# A minibinder against a Larsenimonas glycosyl hydrolase

The target was a glycosyl hydrolase 108 family protein from Larsenimonas.

Target sequence: MSFIETAEDVLNFRERFSADHRNALHWDTGWCGQGRLKGARAGLAAFHHPTLALNRLSDAAVIEIYEREYIRPMALERLSRSVAAFMLDTALGMGRESACRLLENDMCLIGDQGECDDEALINALLFKRLGCLNRSALLSEVRRKEVRRLMRVFDQCCALEGESMLF

Starting binder sequence: MEEIKKVIREVLKAAKRKPTKIEITKDLRKKFRLDPNFRVYIAYVTTDDGIYLFIIVRYEEDGKVYYDVNARKVSS

Every structure and every effect on binding described here was computed, not measured in an experiment.

## The central strands and nearby loops

Trial 1 made I55V and A71H in the starting binder, the first reference. Binder I55 lay against target L126, F127 and F154, while A71 paired its backbone with target L166. Predicted binding was greatly reduced. The variant could not be placed reliably, leaving no contacts to explain the loss.

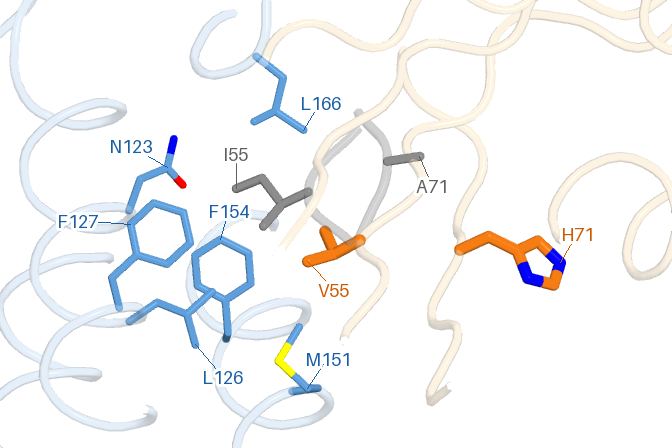
I55V and A71H, with old side chains gray, new ones orange, and target residues, including F127, F154 and L166, blue. In every panel, a dashed line is a polar contact in that particular model; the text follows the consensus of the predictions, so the two can differ.

Trial 2 combined D35I, Y59R and N70L. Binder D35 grazed target N134, Y59 rested on target R144 and V147, and N70 touched target F154 and hydrogen-bonded to D155. The variant came out behind in the prediction. Its binding position was uncertain, and no single mutation could be blamed.

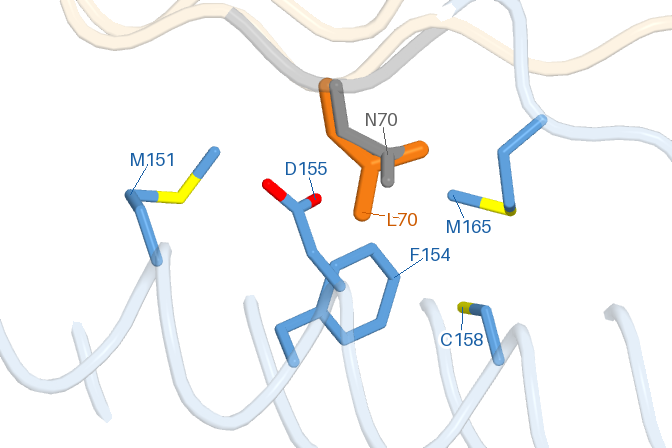
N70L, overlaid on the reference pose, near target F154 and D155.

Trial 3 paired N70S with D68N, in a binder loop touching target M151. Predicted binding was improved, and the variant became the reference. N68 reached target V147 as well as M151, while S70 kept the contacts with F154 and D155. Removing a charge beside nonpolar side chains may have helped, as may the smaller serine.

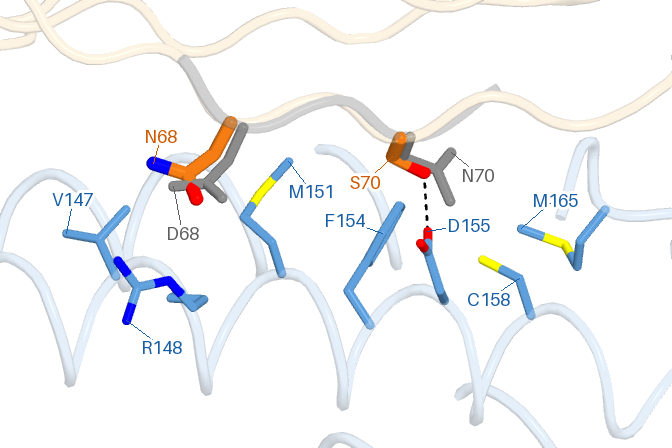
N70S and D68N beside target V147, M151, F154 and D155.

Trial 4 made F32Y, where the binder's loop leaned on target F127. The mutation was predicted to be helpful and was kept. Y32 touched both F127 and K128 of the target. Tyrosine probably suited this border, offering a ring to F127 and a hydroxyl to more polar surroundings.

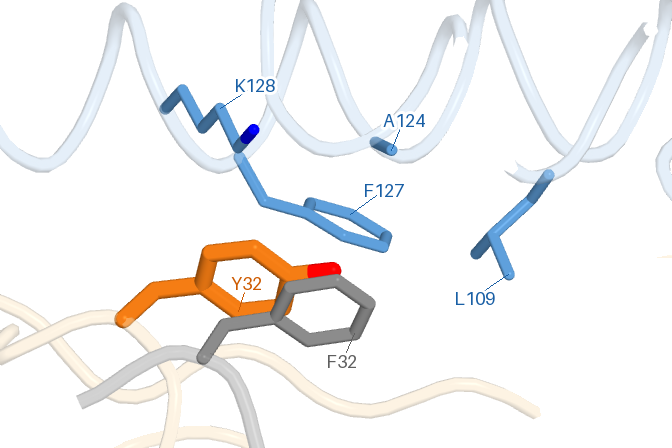
F32Y with target A124, F127 and K128.

Trial 5 tested I55V alone, shortening the binder side chain on target L126, F127 and F154. Predicted binding was essentially unchanged, and isoleucine stayed. Valine lost L126 but held both rings as the binder shifted. This tolerance suggested that A71H contributed to the loss in trial 1, although the reference had since changed.

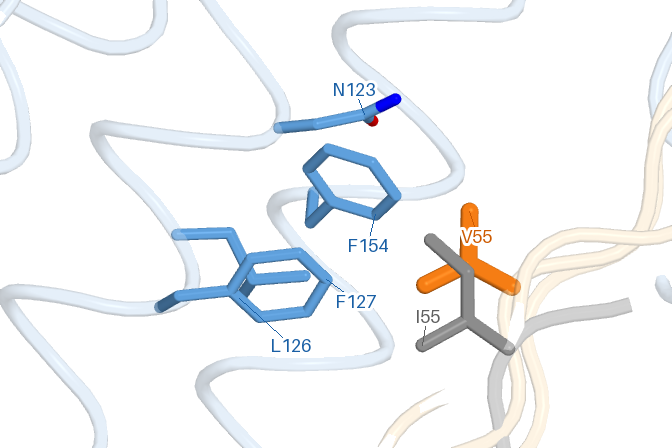
I55V among target L126, F127 and F154.

## The target's tail and the edges of the sheet

Trial 6 introduced I42T, Y52W and N68P, at binder residues that touched target F127, L166 and M151, respectively. The variant came out ahead in the prediction and became the reference. T42 retained F127, W52 covered target E163 and M165, and P68 met target R148 and M151. Binder L12 and A15 switched from L166 to M165, and binder R17 gained a salt bridge to E163. The larger ring may have favored a new arrangement of the target's tail, but no mutation was isolated.

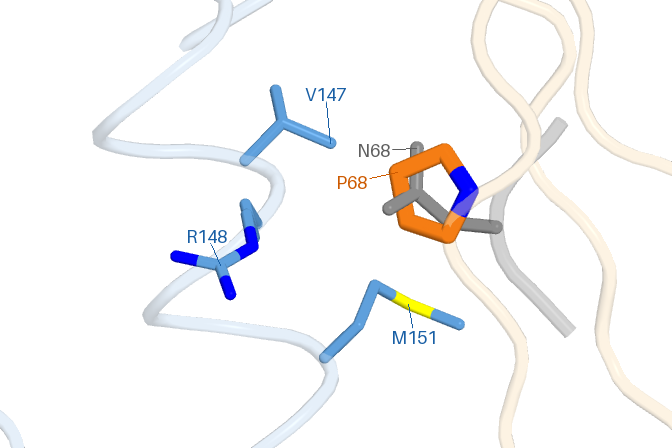
N68P next to target V147, R148 and M151.

Trial 7 made F54T and E61Y. Binder F54 touched target M165, while E61 hydrogen-bonded to target S140 and E141 and formed a salt bridge with R144. The pair was predicted to be very harmful. T54 had no lasting contact, and Y61 kept the glutamate's neighbors without its polar bonds. Either loss could have mattered.

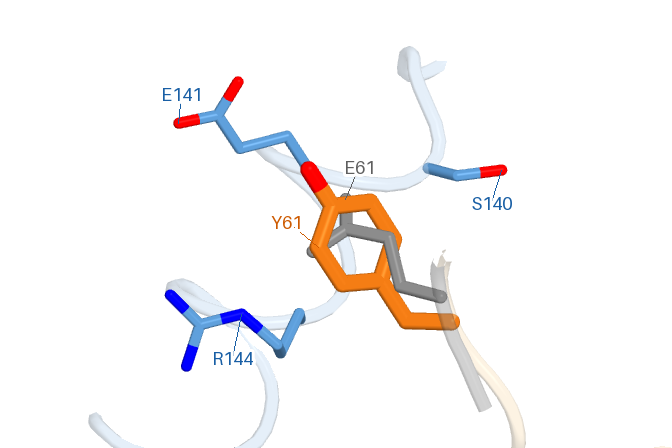
E61Y alongside target S140, E141 and R144.

Trial 8 combined F54I, at the contact with target M165, and I55Y, at the patch formed by target L126, F127, M151 and F154. The variant fell far behind in the prediction. I54 lost M165, and Y55 kept only F154 from its patch, adding a hydrogen bond to target N123. That bond probably could not repay the lost nonpolar packing.

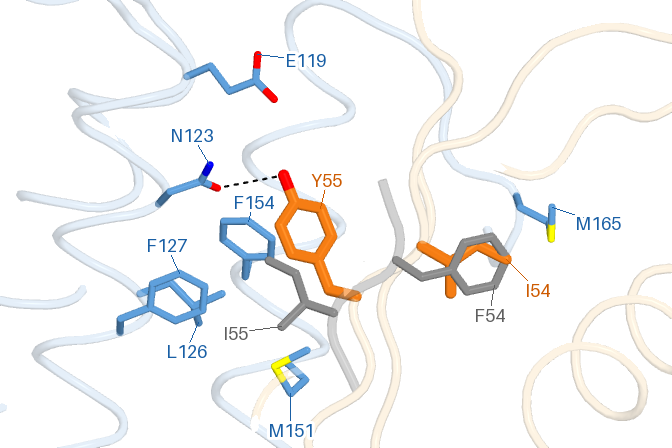
I55Y and F54I with target N123, F127, F154 and M165.

Trial 9 brought together V11T, R17F and P68N. Binder V11 brushed target M165 and L166, R17 paired with target E163, and P68 sat against target R148 and M151. Predicted binding was reduced. T11 and F17 touched target F167 and L166, respectively, while N68 held only M151. Binder L12 and A15 returned to L166, suggesting that the tail arrangement from trial 6 had come undone.

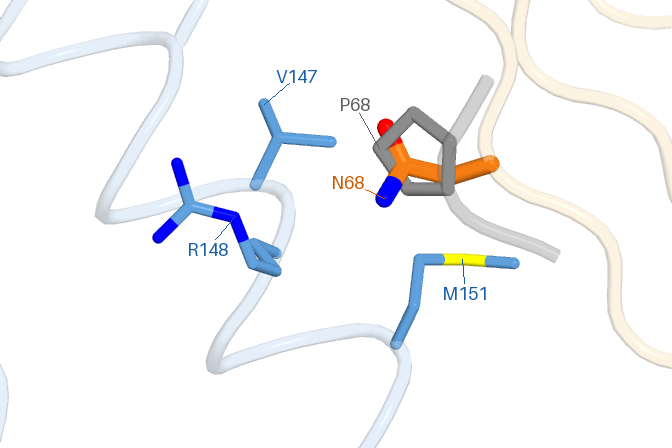
P68N near target V147, R148 and M151.

## The long loop and the face of the sheet

Trial 10 made R29Q, at a binder loop residue with no persistent target contact. The mutation was predicted to be harmful. Q29 made no stable contact either, though binder Y59 lost its hold on target R143. The effect may have been indirect, since local contacts did not explain it.

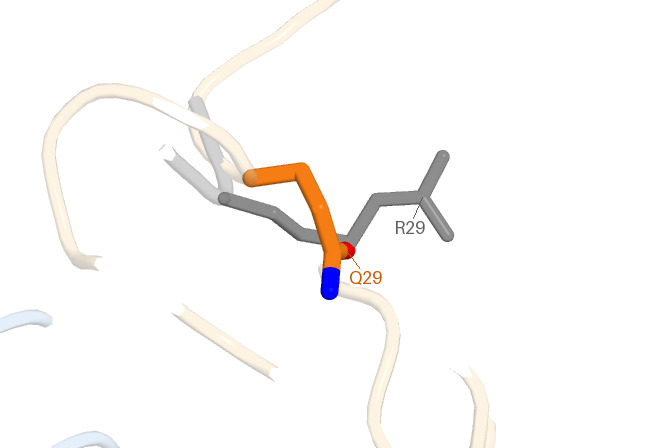
R29Q, with no target residue near enough to draw.

Trial 11 paired Y44T with S70F. Binder Y44 only skimmed target E119, whereas S70 fitted against target F154 and hydrogen-bonded to D155. Predicted binding was sharply reduced. T44 made no regular contact, and F70 touched F154 and D155 without the hydrogen bond. A bulky nonpolar ring was probably a poor partner for the aspartate, though Y44T may have contributed.

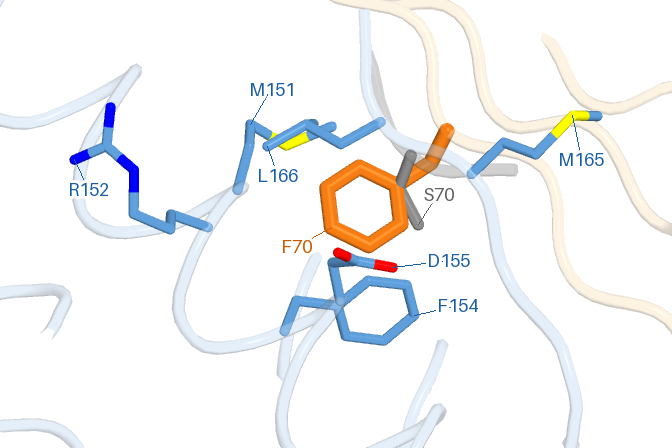
S70F with target M151, F154, D155 and M165.

Trial 12 repeated R29Q together with V40I and L53F. Binder V40 lay on target F127 and L130, and L53 lightly touched target E119 and N123. The set was predicted to be harmless but was not adopted. I40 kept the same partners, and F53 merely grazed N123. One or both added mutations apparently offset the cost of R29Q.

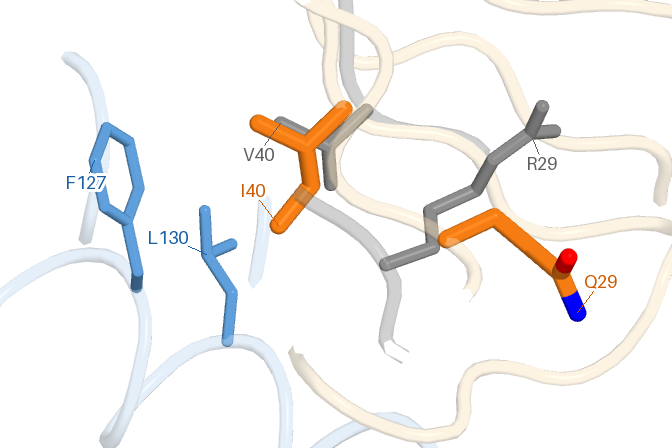
V40I and R29Q, shown with target F127 and L130.

## Around the target's arginine-rich helix

Trial 13 made N37G and Y66N. Binder N37 hydrogen-bonded to target N134 and touched R143, while Y66 lay against target R144. This variant came out behind in the prediction. G37 retained only a backbone bond to N134, and N66 scarcely reached target R144 and R148. Less packing against the arginines was a plausible cause.

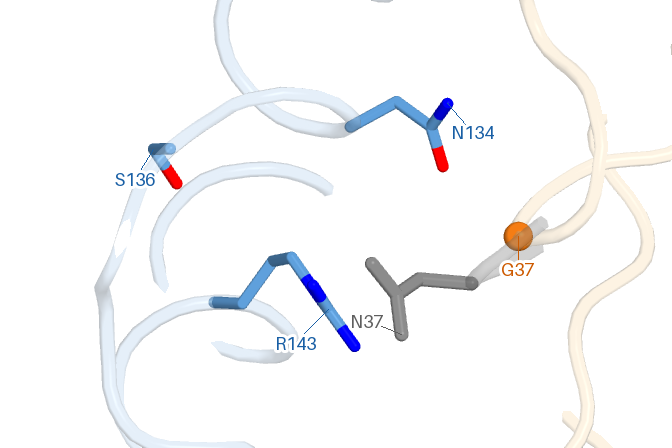
N37G beside target N134, S136 and R143.

Trial 14 combined D35S and Y59I. Binder D35 brushed target N134 and R135, while Y59 hydrogen-bonded to target S140 and R143 and nestled among R143, R144 and V147. Predicted binding was greatly reduced. The binder shifted, leaving S35 in faint contact with R135 and I59 with N134. Losing tyrosine's ring and hydroxyl seemed the likelier cause, although position 35 also changed, as it had in trial 2.

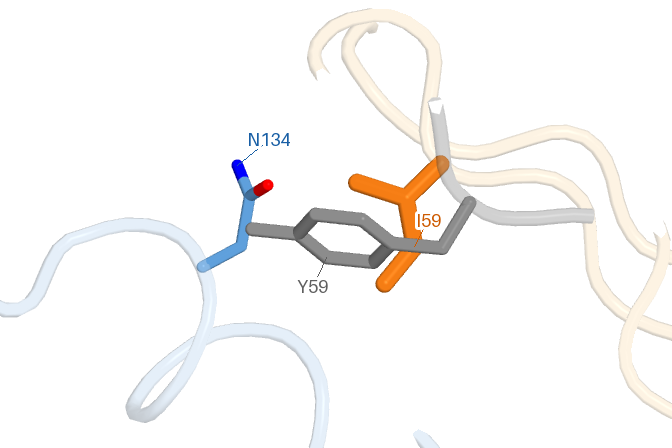
Y59I near target N134, with the reference binder overlaid on the variant's pose.

## The binder loop beside target E163

Trial 15 tested R17F alone, replacing the binder arginine that formed a salt bridge with target E163. It was predicted to be very harmful. F17 touched target M165, but the bridge disappeared, as did another from binder K73 to E163. Charge pairing probably mattered more than added nonpolar contact. The milder loss in trial 9 suggested that the cost depended on the accompanying mutations.

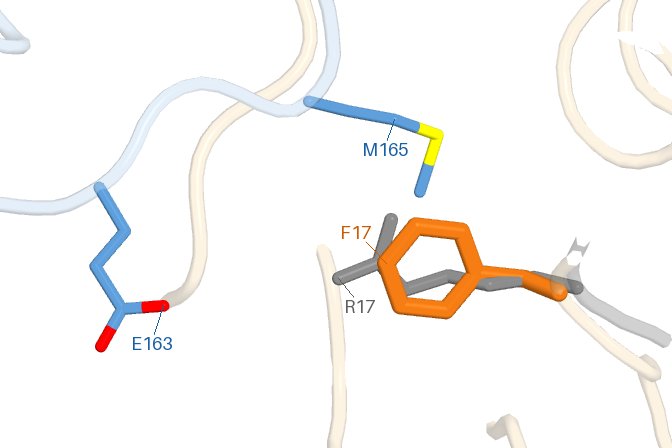
R17F with target E163 and M165.

Trial 16 made R17K and F54R, at the binder's contacts with target E163 and M165, respectively. The variant came out far behind in the prediction. Neither new side chain held on to the target. Lysine may have lacked arginine's reach, and R54 replaced a nonpolar partner of methionine with a charged one, but their effects could not be separated.

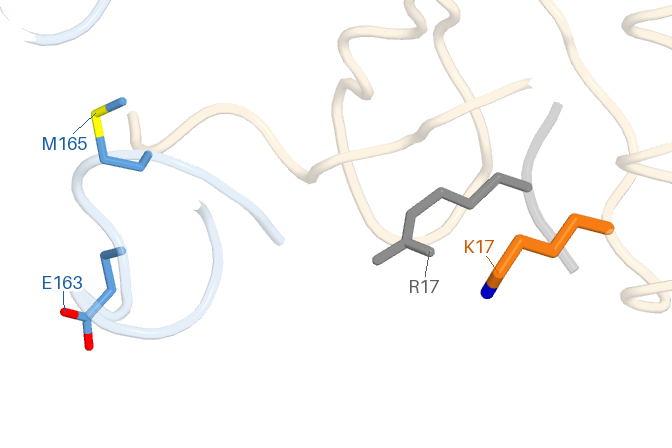
R17K near target E163 and M165.

## The interface as a whole

The best design was the reference established in trial 6, carrying F32Y, I42T, Y52W, D68P (by way of N68) and N70S. Its predicted binding was greatly improved over the start, and its interface was modelled with confidence.

Final binder sequence: MEEIKKVIREVLKAAKRKPTKIEITKDLRKKYRLDPNFRVYTAYVTTDDGIWLFIIVRYEEDGKVYYPVSARKVSS

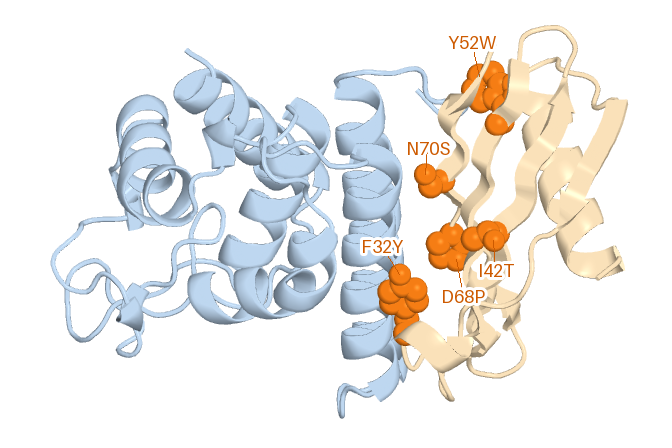
The final complex, with the target pale blue, the binder pale orange and side chains that differ from the start as orange spheres.

The predictions favored a nonpolar center, with binder F38, V40, I55 and V57 covering target L126, F127, L130, V147, M151 and F154. Isoleucine or valine served at binder position 55. At the rim, tyrosine was preferred to phenylalanine at position 32, the only gain traced to a single mutation. The favored combinations also placed an uncharged residue at 68 and a small hydrogen-bonding one at 70, facing target D155.

On one flank, the predictions favored binder Y59 and E61 making polar bonds around target S140, R143 and R144, with N37 and Y66 lying against the arginines. On the other, they favored binder R17 paired with target E163, aromatic W52 and F54 against target M165, and backbone pairing of binder A71 and K73 with the target's tail.

The clearest mutations to avoid were R17F and R29Q, each predicted to be harmful alone. Removing the rings at binder positions 54 or 59, replacing E61, or adding bulk at 55, 70 or 71 was also disfavored, though only ever tested alongside other mutations.